# Tuning an antibody against a bacterial MoaD/ThiS family protein

The target is a bacterial MoaD/ThiS family protein, and the binder is an antibody Fv.

Target sequence: MHIVVRLHGSFRVGRFREELRPYPEGTTAAQVVLDLDIPLNQPDIVIVNDERATLDRVLRDGDLLALFPLVAGG

Starting antibody: VH: EVKLEESGGGLVQPGGSMKLSCVASGFTYDDYSFNWVRQSPEKGLEWVAEIKHEDDKFVTYYAESVKGRFTISSDKSKRSVYLQMNNLRAEDTGIYFCSLTVMLYAYWGQGTLVTVSS VL: QAVVTQESALTTSPGETVTLTCRSSTGAIRSLKDANWVQEKPDHLFTGLIGGYGTRIPGVPARFSGSLIGDKAALTITGAQTDDEAIYFCALRLNNQWVFGGGTKLTVL

The two are predicted to dock like this:
Amino acid sequence: MHIVVRLHGSFRVGRFREELRPYPEGTTAAQVVLDLDIPLNQPDIVIVNDERATLDRVLRDGDLLALFPLVAGG
Amino acid sequence: EVKLEESGGGLVQPGGSMKLSCVASGFTYDDYSFNWVRQSPEKGLEWVAEIKHEDDKFVTYYAESVKGRFTISSDKSKRSVYLQMNNLRAEDTGIYFCSLTVMLYAYWGQGTLVTVSS
Amino acid sequence: QAVVTQESALTTSPGETVTLTCRSSTGAIRSLKDANWVQEKPDHLFTGLIGGYGTRIPGVPARFSGSLIGDKAALTITGAQTDDEAIYFCALRLNNQWVFGGGTKLTVL
């Protein structure tokens, strides 16, 4: 299956803004995060197809996964 | 903590010009947008203009009521946004707020008063 | 011209749950991606509450939540407090422009 992965903030450094990526059927958002070499405790907001989700969300073909780190305030 | 400070408001005659400034602090991301929003008793809150930064590019958007008269601009290194207002009308009178959107969150300044009166 | 419609006024009591709604004249709201909520207190003090995708802005009390209810964006205050008496504005991004509602005056008695 193919997932559109969109990264925000510091997650883009050394990676990408948005990319269509192949994954096996049944891949979770957590597995995509680990594939990107992002520690599981760093995503603060996880979005799948314009809905808030959690890292245990099972992804489907054509899903858009957006990942946001915690905003570093002053 | 994200903080915004507007300046440059005051009294101006119809047909005159004015430039508003806003400086933001307390954020480090390169993707963000500034908005100018004005408040008046007659119209409530009215969005005026946006400058949206993504990577090394930006896009501007304007309300129809200000197109051709107002110009939004920014200085990314100073985390600042400006609103150049030309050919001012009495209907432009209001409190002008700078708003910053970064990482889904919208932050607001305390406003600067613009009065357009003869 | 897109219009964003909110209740003009609502009254609640301390400890009660109250829900404010936000509707677009252009059609059903299908996503909270570009639906924001902001609070106004005297004198013209604006505080963002809910940002994109119904996210609560850092520092905003947990009693405030943003959601999609049917075709409308909604702000729910769970356990209202007297300090929540304020005007609440919804803002929607419609055709690359932000459109504010008229605001809801919330009274807490």
């Amino acid at each position: 299956m193919h997932i559109v992965v969109r990264l925000h903030g510091s997650f883009r450094v050394g990676r990408f803004r948005e990319e269509l990526r192949p994954y096996p059927e049944g891949t979770t958002a957590a597995q995509v995060v680990l594939d990107l070499d992002i520690p599981l405790n760093q995503p603060d907001i996880v979005i799948v197809n314009d809905e808030r989700a959690t890292l245990d969300r099972v992804l489907r073909d054509g899903d858009l996964l957006a990942l946001f780190p915690l905003v570093a305030g002053g | 903590e994200v903080k915004l400070e507007e300046s440059g408001g005051g009294l101006v005659q119809p047909g005159g010009s004015m430039k508003l400034s806003c400086v933001a602090s307390g954020f480090t991301y390169d993707d963000y947008s500034f908005n100018w929003v004005r408040q008046s008793p007659e119209k409530g809150l009215e969005w005026v203009a946006e400058i949206k930064h993504e990577d090394d590019k930006f896009v501007t958007y304007y309300a129809e009521s200000v197109k051709g008269r107002f110009t939004i601009s920014s200085d990314k290194s100073k985390r600042s946004v400006y609103l150049q207002m030309n050919n001012l009308r009495a209907e432009d009178t209001g409190i002008y707020f700078c708003s910053l959107t970064v990482m889904l969150y919208a932050y607001w300044g305390q406003g600067t008063l613009v009065t357009v009166s003869s | 011209q897109a219009v964003v419609t909110q209740e003009s006024a609502l009254t609640t009591s301390p400890g009660e749950t109250v829900t404010l709604t936000c509707r677009s004249s252009t059609g059903a709201i299908r996503s909270l991606k570009d639906a924001n909520w902001v609070q106004e207190k005297p004198d013209h003090l604006f505080t963002g509450l809910i940002g994109g995708y119904g996210t609560r802005i850092p520092g905003v009390p947990a009693r405030f939540s943003g959601s999609l209810i049917g075709d409308k964006a909604a702000l729910t205050i769970t356990g209202a407090q007297t300090d929540d008496e304020a005007i609440y504005f919804c803002a929607l991004r419609l055709n690359n422009q932000w459109v504010f509602g008229g605001g809801t005056k919330l009274t807490v008695l």

The site combines strand residues (His8, Asp44, Ile45, Ile47, Phe68), a helical stretch carrying Arg12, and loops bearing Gly9, Arg17, Asp50, Arg52 and Pro69 through Gly74. Heavy and light chain residues carry the prefixes H: and L: and are numbered sequentially along each chain; target residues have no prefix.

Every structure and outcome here comes from computation, not experiment. Each variant is built on the best design so far, the reference, and compared with it.

## CDR-H3 and the neighbouring light chain loops

Problem: What does H:Y105R do in CDR-H3?

Solution: Predicted binding is improved, and this variant becomes the reference. The tyrosine only packs against Val71, whereas arginine keeps that contact and adds a salt bridge to Asp44, the likely source of the gain. Elsewhere, the light chain gains hydrogen bonds to Asp50 and Arg52, while H:Tyr29 leaves Val71.

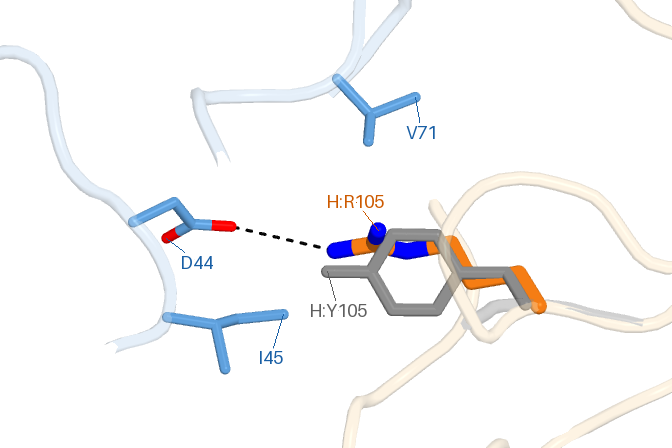
H:Y105R beside Asp44, Ile45 and Val71, with the old side chain in gray, the new one in orange and target residues in blue. Here and below, any dashes link polar atoms that lie close in one sampled model; the text follows the consensus of the predictions, so the two can differ.

Problem: How do L:S31F in CDR-L1, and L:Y53F and L:G54L in CDR-L2, fare together?

Solution: Predicted binding is greatly reduced, with no reliable pose. In the reference, L:Ser31 and L:Tyr53 both hydrogen-bond to Asp50, and L:Gly54 grazes Arg52. Removing two hydroxyls and adding bulk probably suits this polar patch poorly, though no single mutation can be blamed.

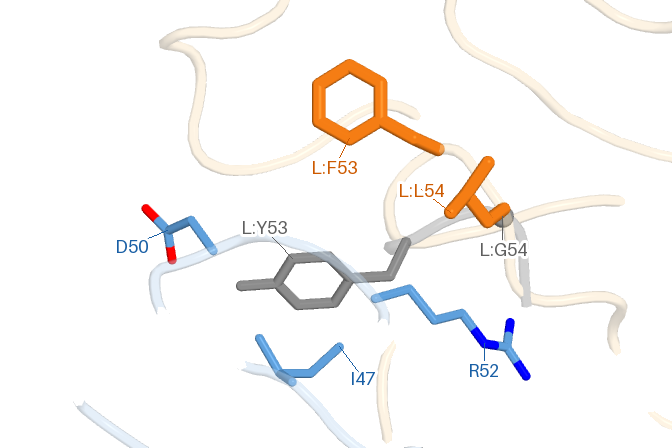
L:Y53F and L:G54L overlaid on the reference pose, near Ile47, Asp50 and Arg52.

Problem: What about H:M103F and H:L104F in CDR-H3, with L:T55V in CDR-L2?

Solution: The trio improves predicted binding and is carried forward. H:Phe103 keeps the methionine's contacts with His8, Phe68, Pro69 and Val71, but not Gly9. H:Phe104 covers Ile45 and Phe68 as leucine did, and L:Val55 adds Arg52 to threonine's contact with Ile45.

Aromatic rings and a nonpolar valine plausibly fit this hydrophobic surface better. However, the pose also shifts, bringing new salt bridges from H:Asp55 to Arg12 and H:Asp56 to Arg17 while H:Asp31 lets go of Arg17, so the credit cannot be divided.

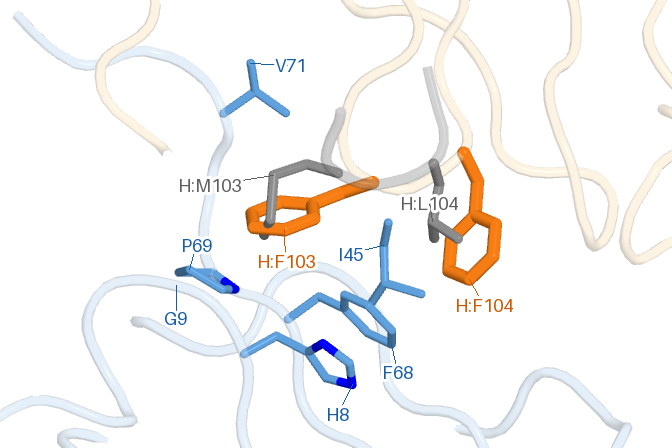
H:M103F and H:L104F with His8, Gly9, Ile45, Phe68, Pro69 and Val71.

## The heavy chain over the hydrophobic patch

Problem: What happens with two leucines, H:F27L in CDR-H1 and H:F104L?

Solution: Predicted binding is sharply reduced, and the model cannot place the antibody with confidence. H:Phe27 only brushes Val71 and Gly73, while H:Phe104 rests on Ile45 and Phe68. Losing the ring at 104 is the more obvious suspect, although H:Phe27 might support its own loop.

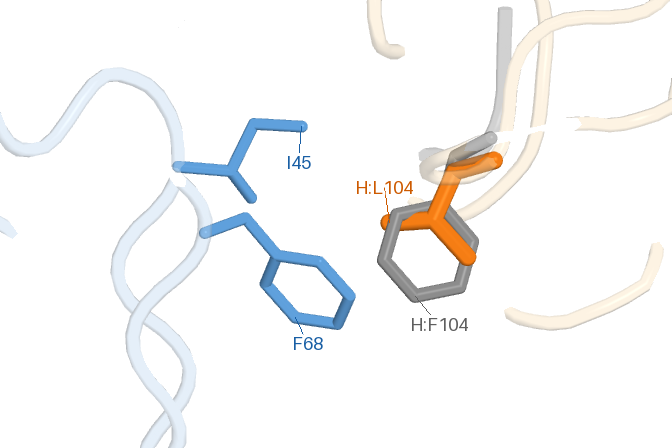
H:F104L next to Ile45 and Phe68.

Problem: How does CDR-H3 respond to H:F103D with H:R105F?

Solution: A large reduction in predicted binding follows, again without a dependable pose. Aspartate puts a charge where a ring lay against Phe68, Pro69 and Val71, and phenylalanine cannot replace arginine's salt bridge to Asp44. Either mismatch could be costly.

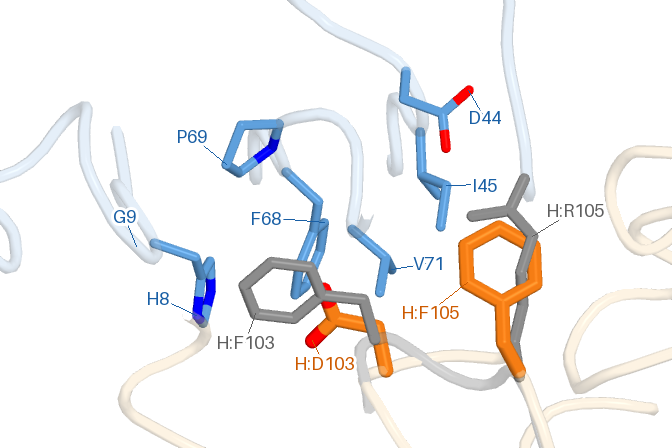
H:F103D and H:R105F overlaid on the reference pose, with His8, Asp44, Phe68, Pro69 and Val71.

Problem: What comes of pairing H:G26F in CDR-H1 with H:F103M?

Solution: Predicted binding is reduced. The glycine lightly touches Val71 through Gly73, but its replacement finds no lasting contact. Methionine at 103 keeps Phe68, Pro69 and Val71 yet misses His8, which H:Asp30 now engages. H:Tyr29 also loses Val71, and H:Asp55 loses Arg12. A ring may fill position 103 better, though this pair does not isolate that effect.

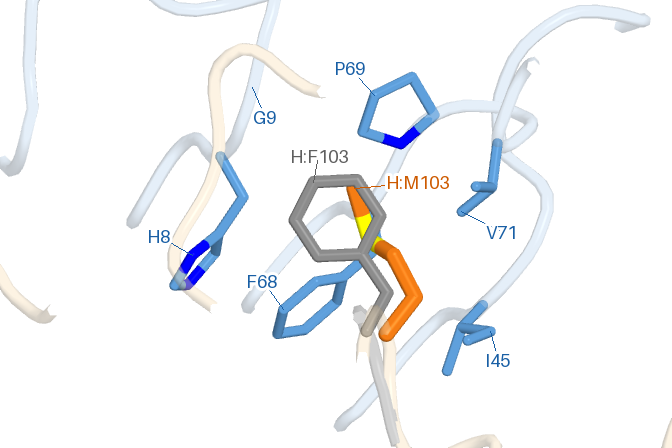
H:F103M among His8, Gly9, Ile45, Phe68, Pro69 and Val71.

Problem: Where does the combination of H:Y29F in CDR-H1, H:F103L and L:Y53T lead?

Solution: It leaves predicted binding much reduced and the pose unresolved. In the reference, H:Tyr29 hydrogen-bonds to the Leu70 backbone, and L:Tyr53 packs on Ile47 while bonding to Asp50. Phenylalanine lacks the hydroxyl, threonine probably lacks the reach, and leucine offers less surface at 103. All three may contribute.

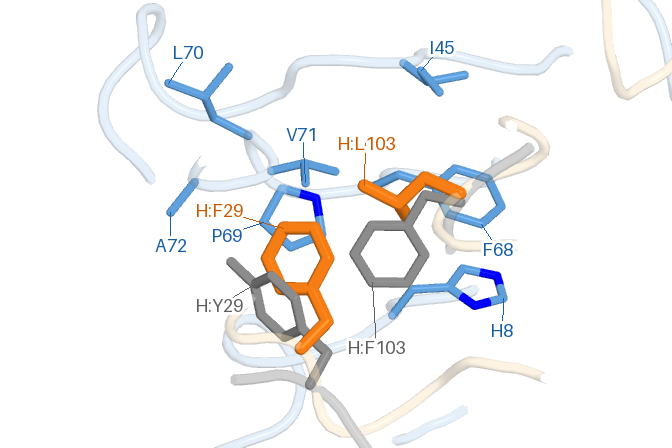
H:F103L and H:Y29F near His8, Phe68, Pro69, Leu70 and Val71.

## CDR-L2 and the heavy chain loops

Problem: What is the effect of H:T28M in CDR-H1 with L:V55Q?

Solution: Predicted binding is heavily reduced, and no convincing pose emerges. H:Thr28 has no stable target contact, whereas L:Val55 sits against Ile45 and Arg52. A longer, polar glutamine may fit poorly beside Ile45, but an indirect effect of the methionine remains possible.

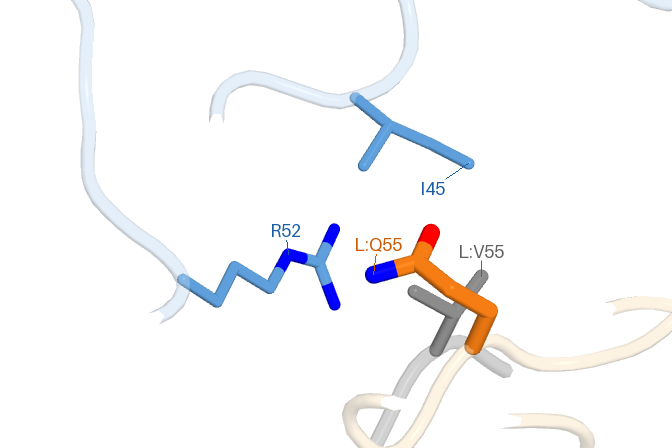
L:V55Q beside Ile45 and Arg52.

Problem: And H:D56W in CDR-H2, together with L:G54E and L:V55E?

Solution: The model finds predicted binding greatly reduced and offers no trustworthy pose. Tryptophan cannot keep H:Asp56's salt bridge to Arg17. Glutamates near Arg52 might seem attractive, but L:Gly54 already bonds to it through the backbone, and position 55 also faces nonpolar Ile45, where a charge is probably unwelcome.

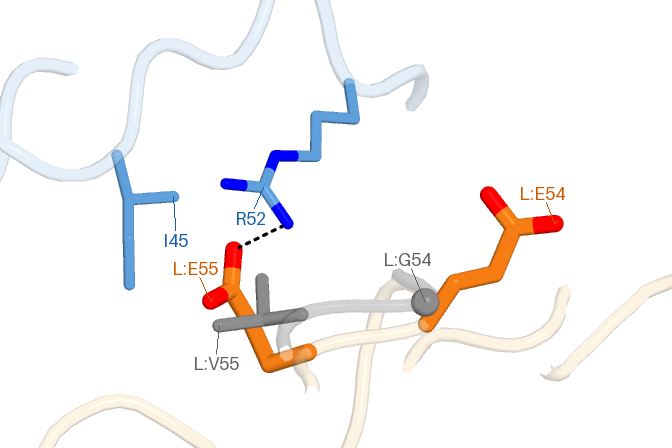
L:V55E and L:G54E with Ile45 and Arg52.

Problem: What does H:D55Y do by itself in CDR-H2?

Solution: It reduces predicted binding. Aspartate forms salt bridges with both Arg12 and Arg17, while tyrosine merely packs against Arg17. Neighbouring H:Asp56 loses its bridge too. These arginines appear to favor negative charge over aromatic surface.

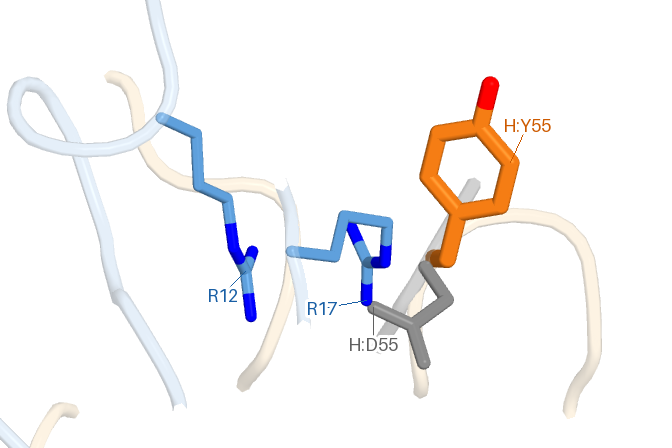
H:D55Y facing Arg12 and Arg17.

## The rim around Val71 and His8

Problem: Does the hydroxyl removed by H:Y107F in CDR-H3 matter?

Solution: Predicted binding is essentially unchanged, so the reference stays. Either ring only grazes Val71, which suggests that the hydroxyl does little here.

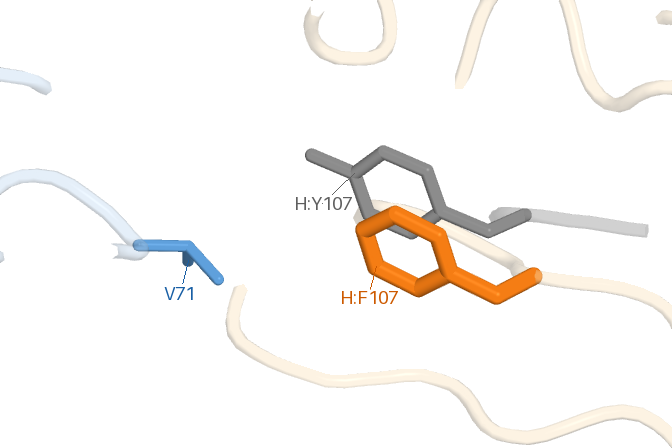
H:Y107F near Val71.

Problem: How do H:G26Y and H:D31E play out in CDR-H1?

Solution: Predicted binding is improved, making this the new reference. Glutamate keeps aspartate's salt bridge to Arg12 and, being one carbon longer, adds hydrogen bonds to His8 and the Gly9 backbone. H:Tyr26 just skims Ala72, and H:Asp55 gives up Arg12. The contacts point toward the glutamate, although it is not tested alone.

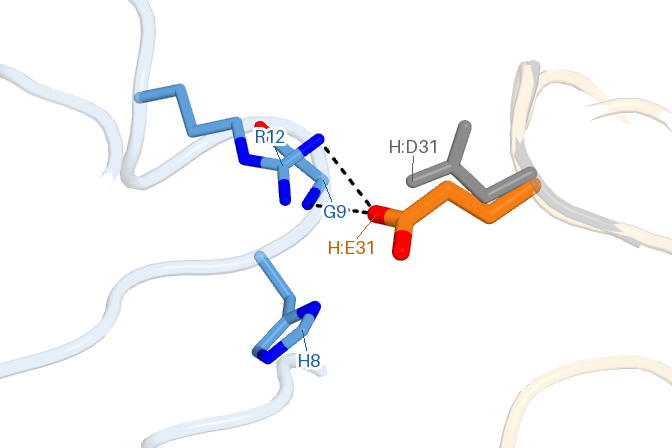
H:D31E with His8, Gly9 and Arg12.

## The central patch and its light chain edge

Problem: What follows from H:F103Y with L:S31R?

Solution: There is no clear change in predicted binding, and neither mutation is kept. Tyrosine holds Phe68 and Pro69 and bonds to the Gly9 backbone, but loses His8 and Val71. Arginine turns serine's hydrogen bond with Asp50 into a salt bridge. H:Asp30 gains a bridge to Arg12, while H:Tyr29 loses its bond to Leu70. Gains and losses seem to cancel.

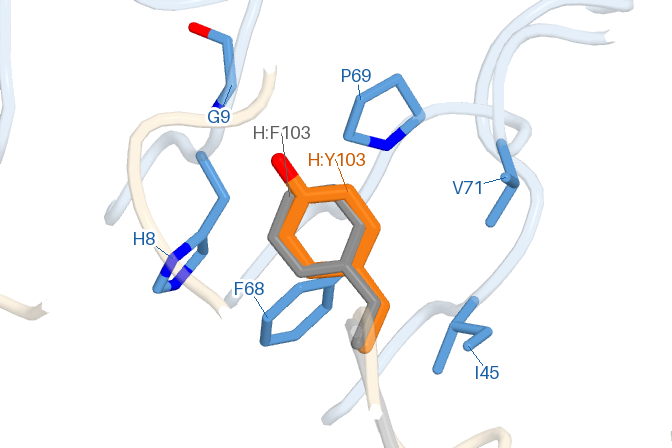
H:F103Y among His8, Gly9, Ile45, Phe68, Pro69 and Val71.

Problem: What difference does L:V55I make?

Solution: Predicted binding stays about the same, and valine is retained. Both side chains pack against Ile45 and Arg52, so the extra carbon apparently fits without adding much.

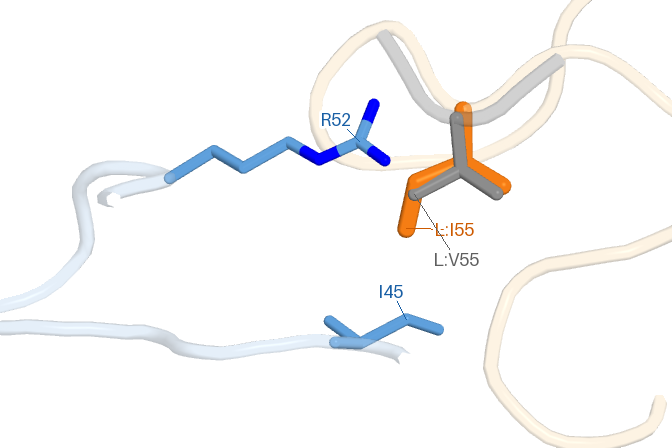
L:V55I against Ile45 and Arg52.

Problem: What does H:F104L do on its own?

Solution: Predicted binding is strongly reduced. Leucine still touches Ile45 and Phe68, but H:Phe103 loses His8, and the light chain loses hydrogen bonds to Asp50 and Arg52. New contacts with Ala72, Arg12 and Arg17 do not compensate. The larger ring may seat the surrounding loops, and its loss could also explain the earlier double-leucine result.

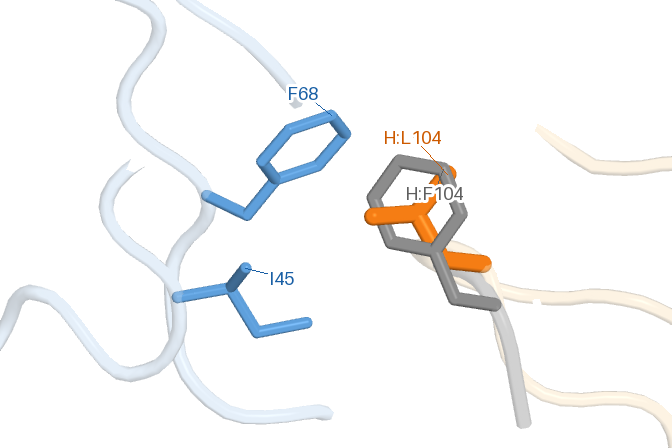
H:F104L alongside Ile45 and Phe68.

## What the target wants

The best design carries H:G26Y, H:D31E, H:M103F, H:L104F, H:Y105R and L:T55V. Its predicted binding is much improved over the start, although the modelled interface is only moderately confident.

Final antibody: VH: EVKLEESGGGLVQPGGSMKLSCVASYFTYDEYSFNWVRQSPEKGLEWVAEIKHEDDKFVTYYAESVKGRFTISSDKSKRSVYLQMNNLRAEDTGIYFCSLTVFFRAYWGQGTLVTVSS VL: QAVVTQESALTTSPGETVTLTCRSSTGAIRSLKDANWVQEKPDHLFTGLIGGYGVRIPGVPARFSGSLIGDKAALTITGAQTDDEAIYFCALRLNNQWVFGGGTKLTVL

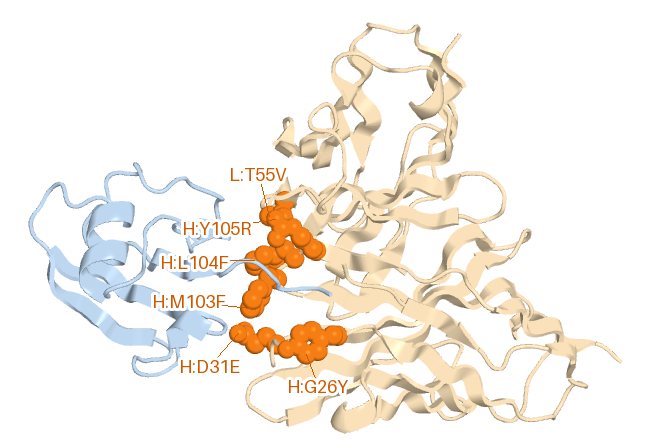
The final complex, with the target in pale blue, the antibody in pale orange and side chains that differ from the start as orange spheres.

The predictions favor an aromatic centre: phenylalanine at H:104 over Ile45 and Phe68, and phenylalanine, or possibly tyrosine, at H:103 against Phe68 and Pro69. Beside it, L:55 suits a branched hydrophobic residue, either valine or isoleucine.

Around that centre, they favor matched charges: arginine at H:105 for Asp44, glutamate at H:31 for Arg12 and His8, and aspartate at H:55 for Arg17. The best design also retains H:Tyr29, L:Ser31, L:Tyr53 and L:Gly54, which hydrogen-bond to Leu70, Asp50 and Arg52.

The clearest mutations to avoid are H:F104L and H:D55Y, each of which reduces predicted binding alone. Evidence from combined mutations also argues against a charge at H:103, glutamine or glutamate at L:55, and replacing the tyrosines at H:29 and L:53.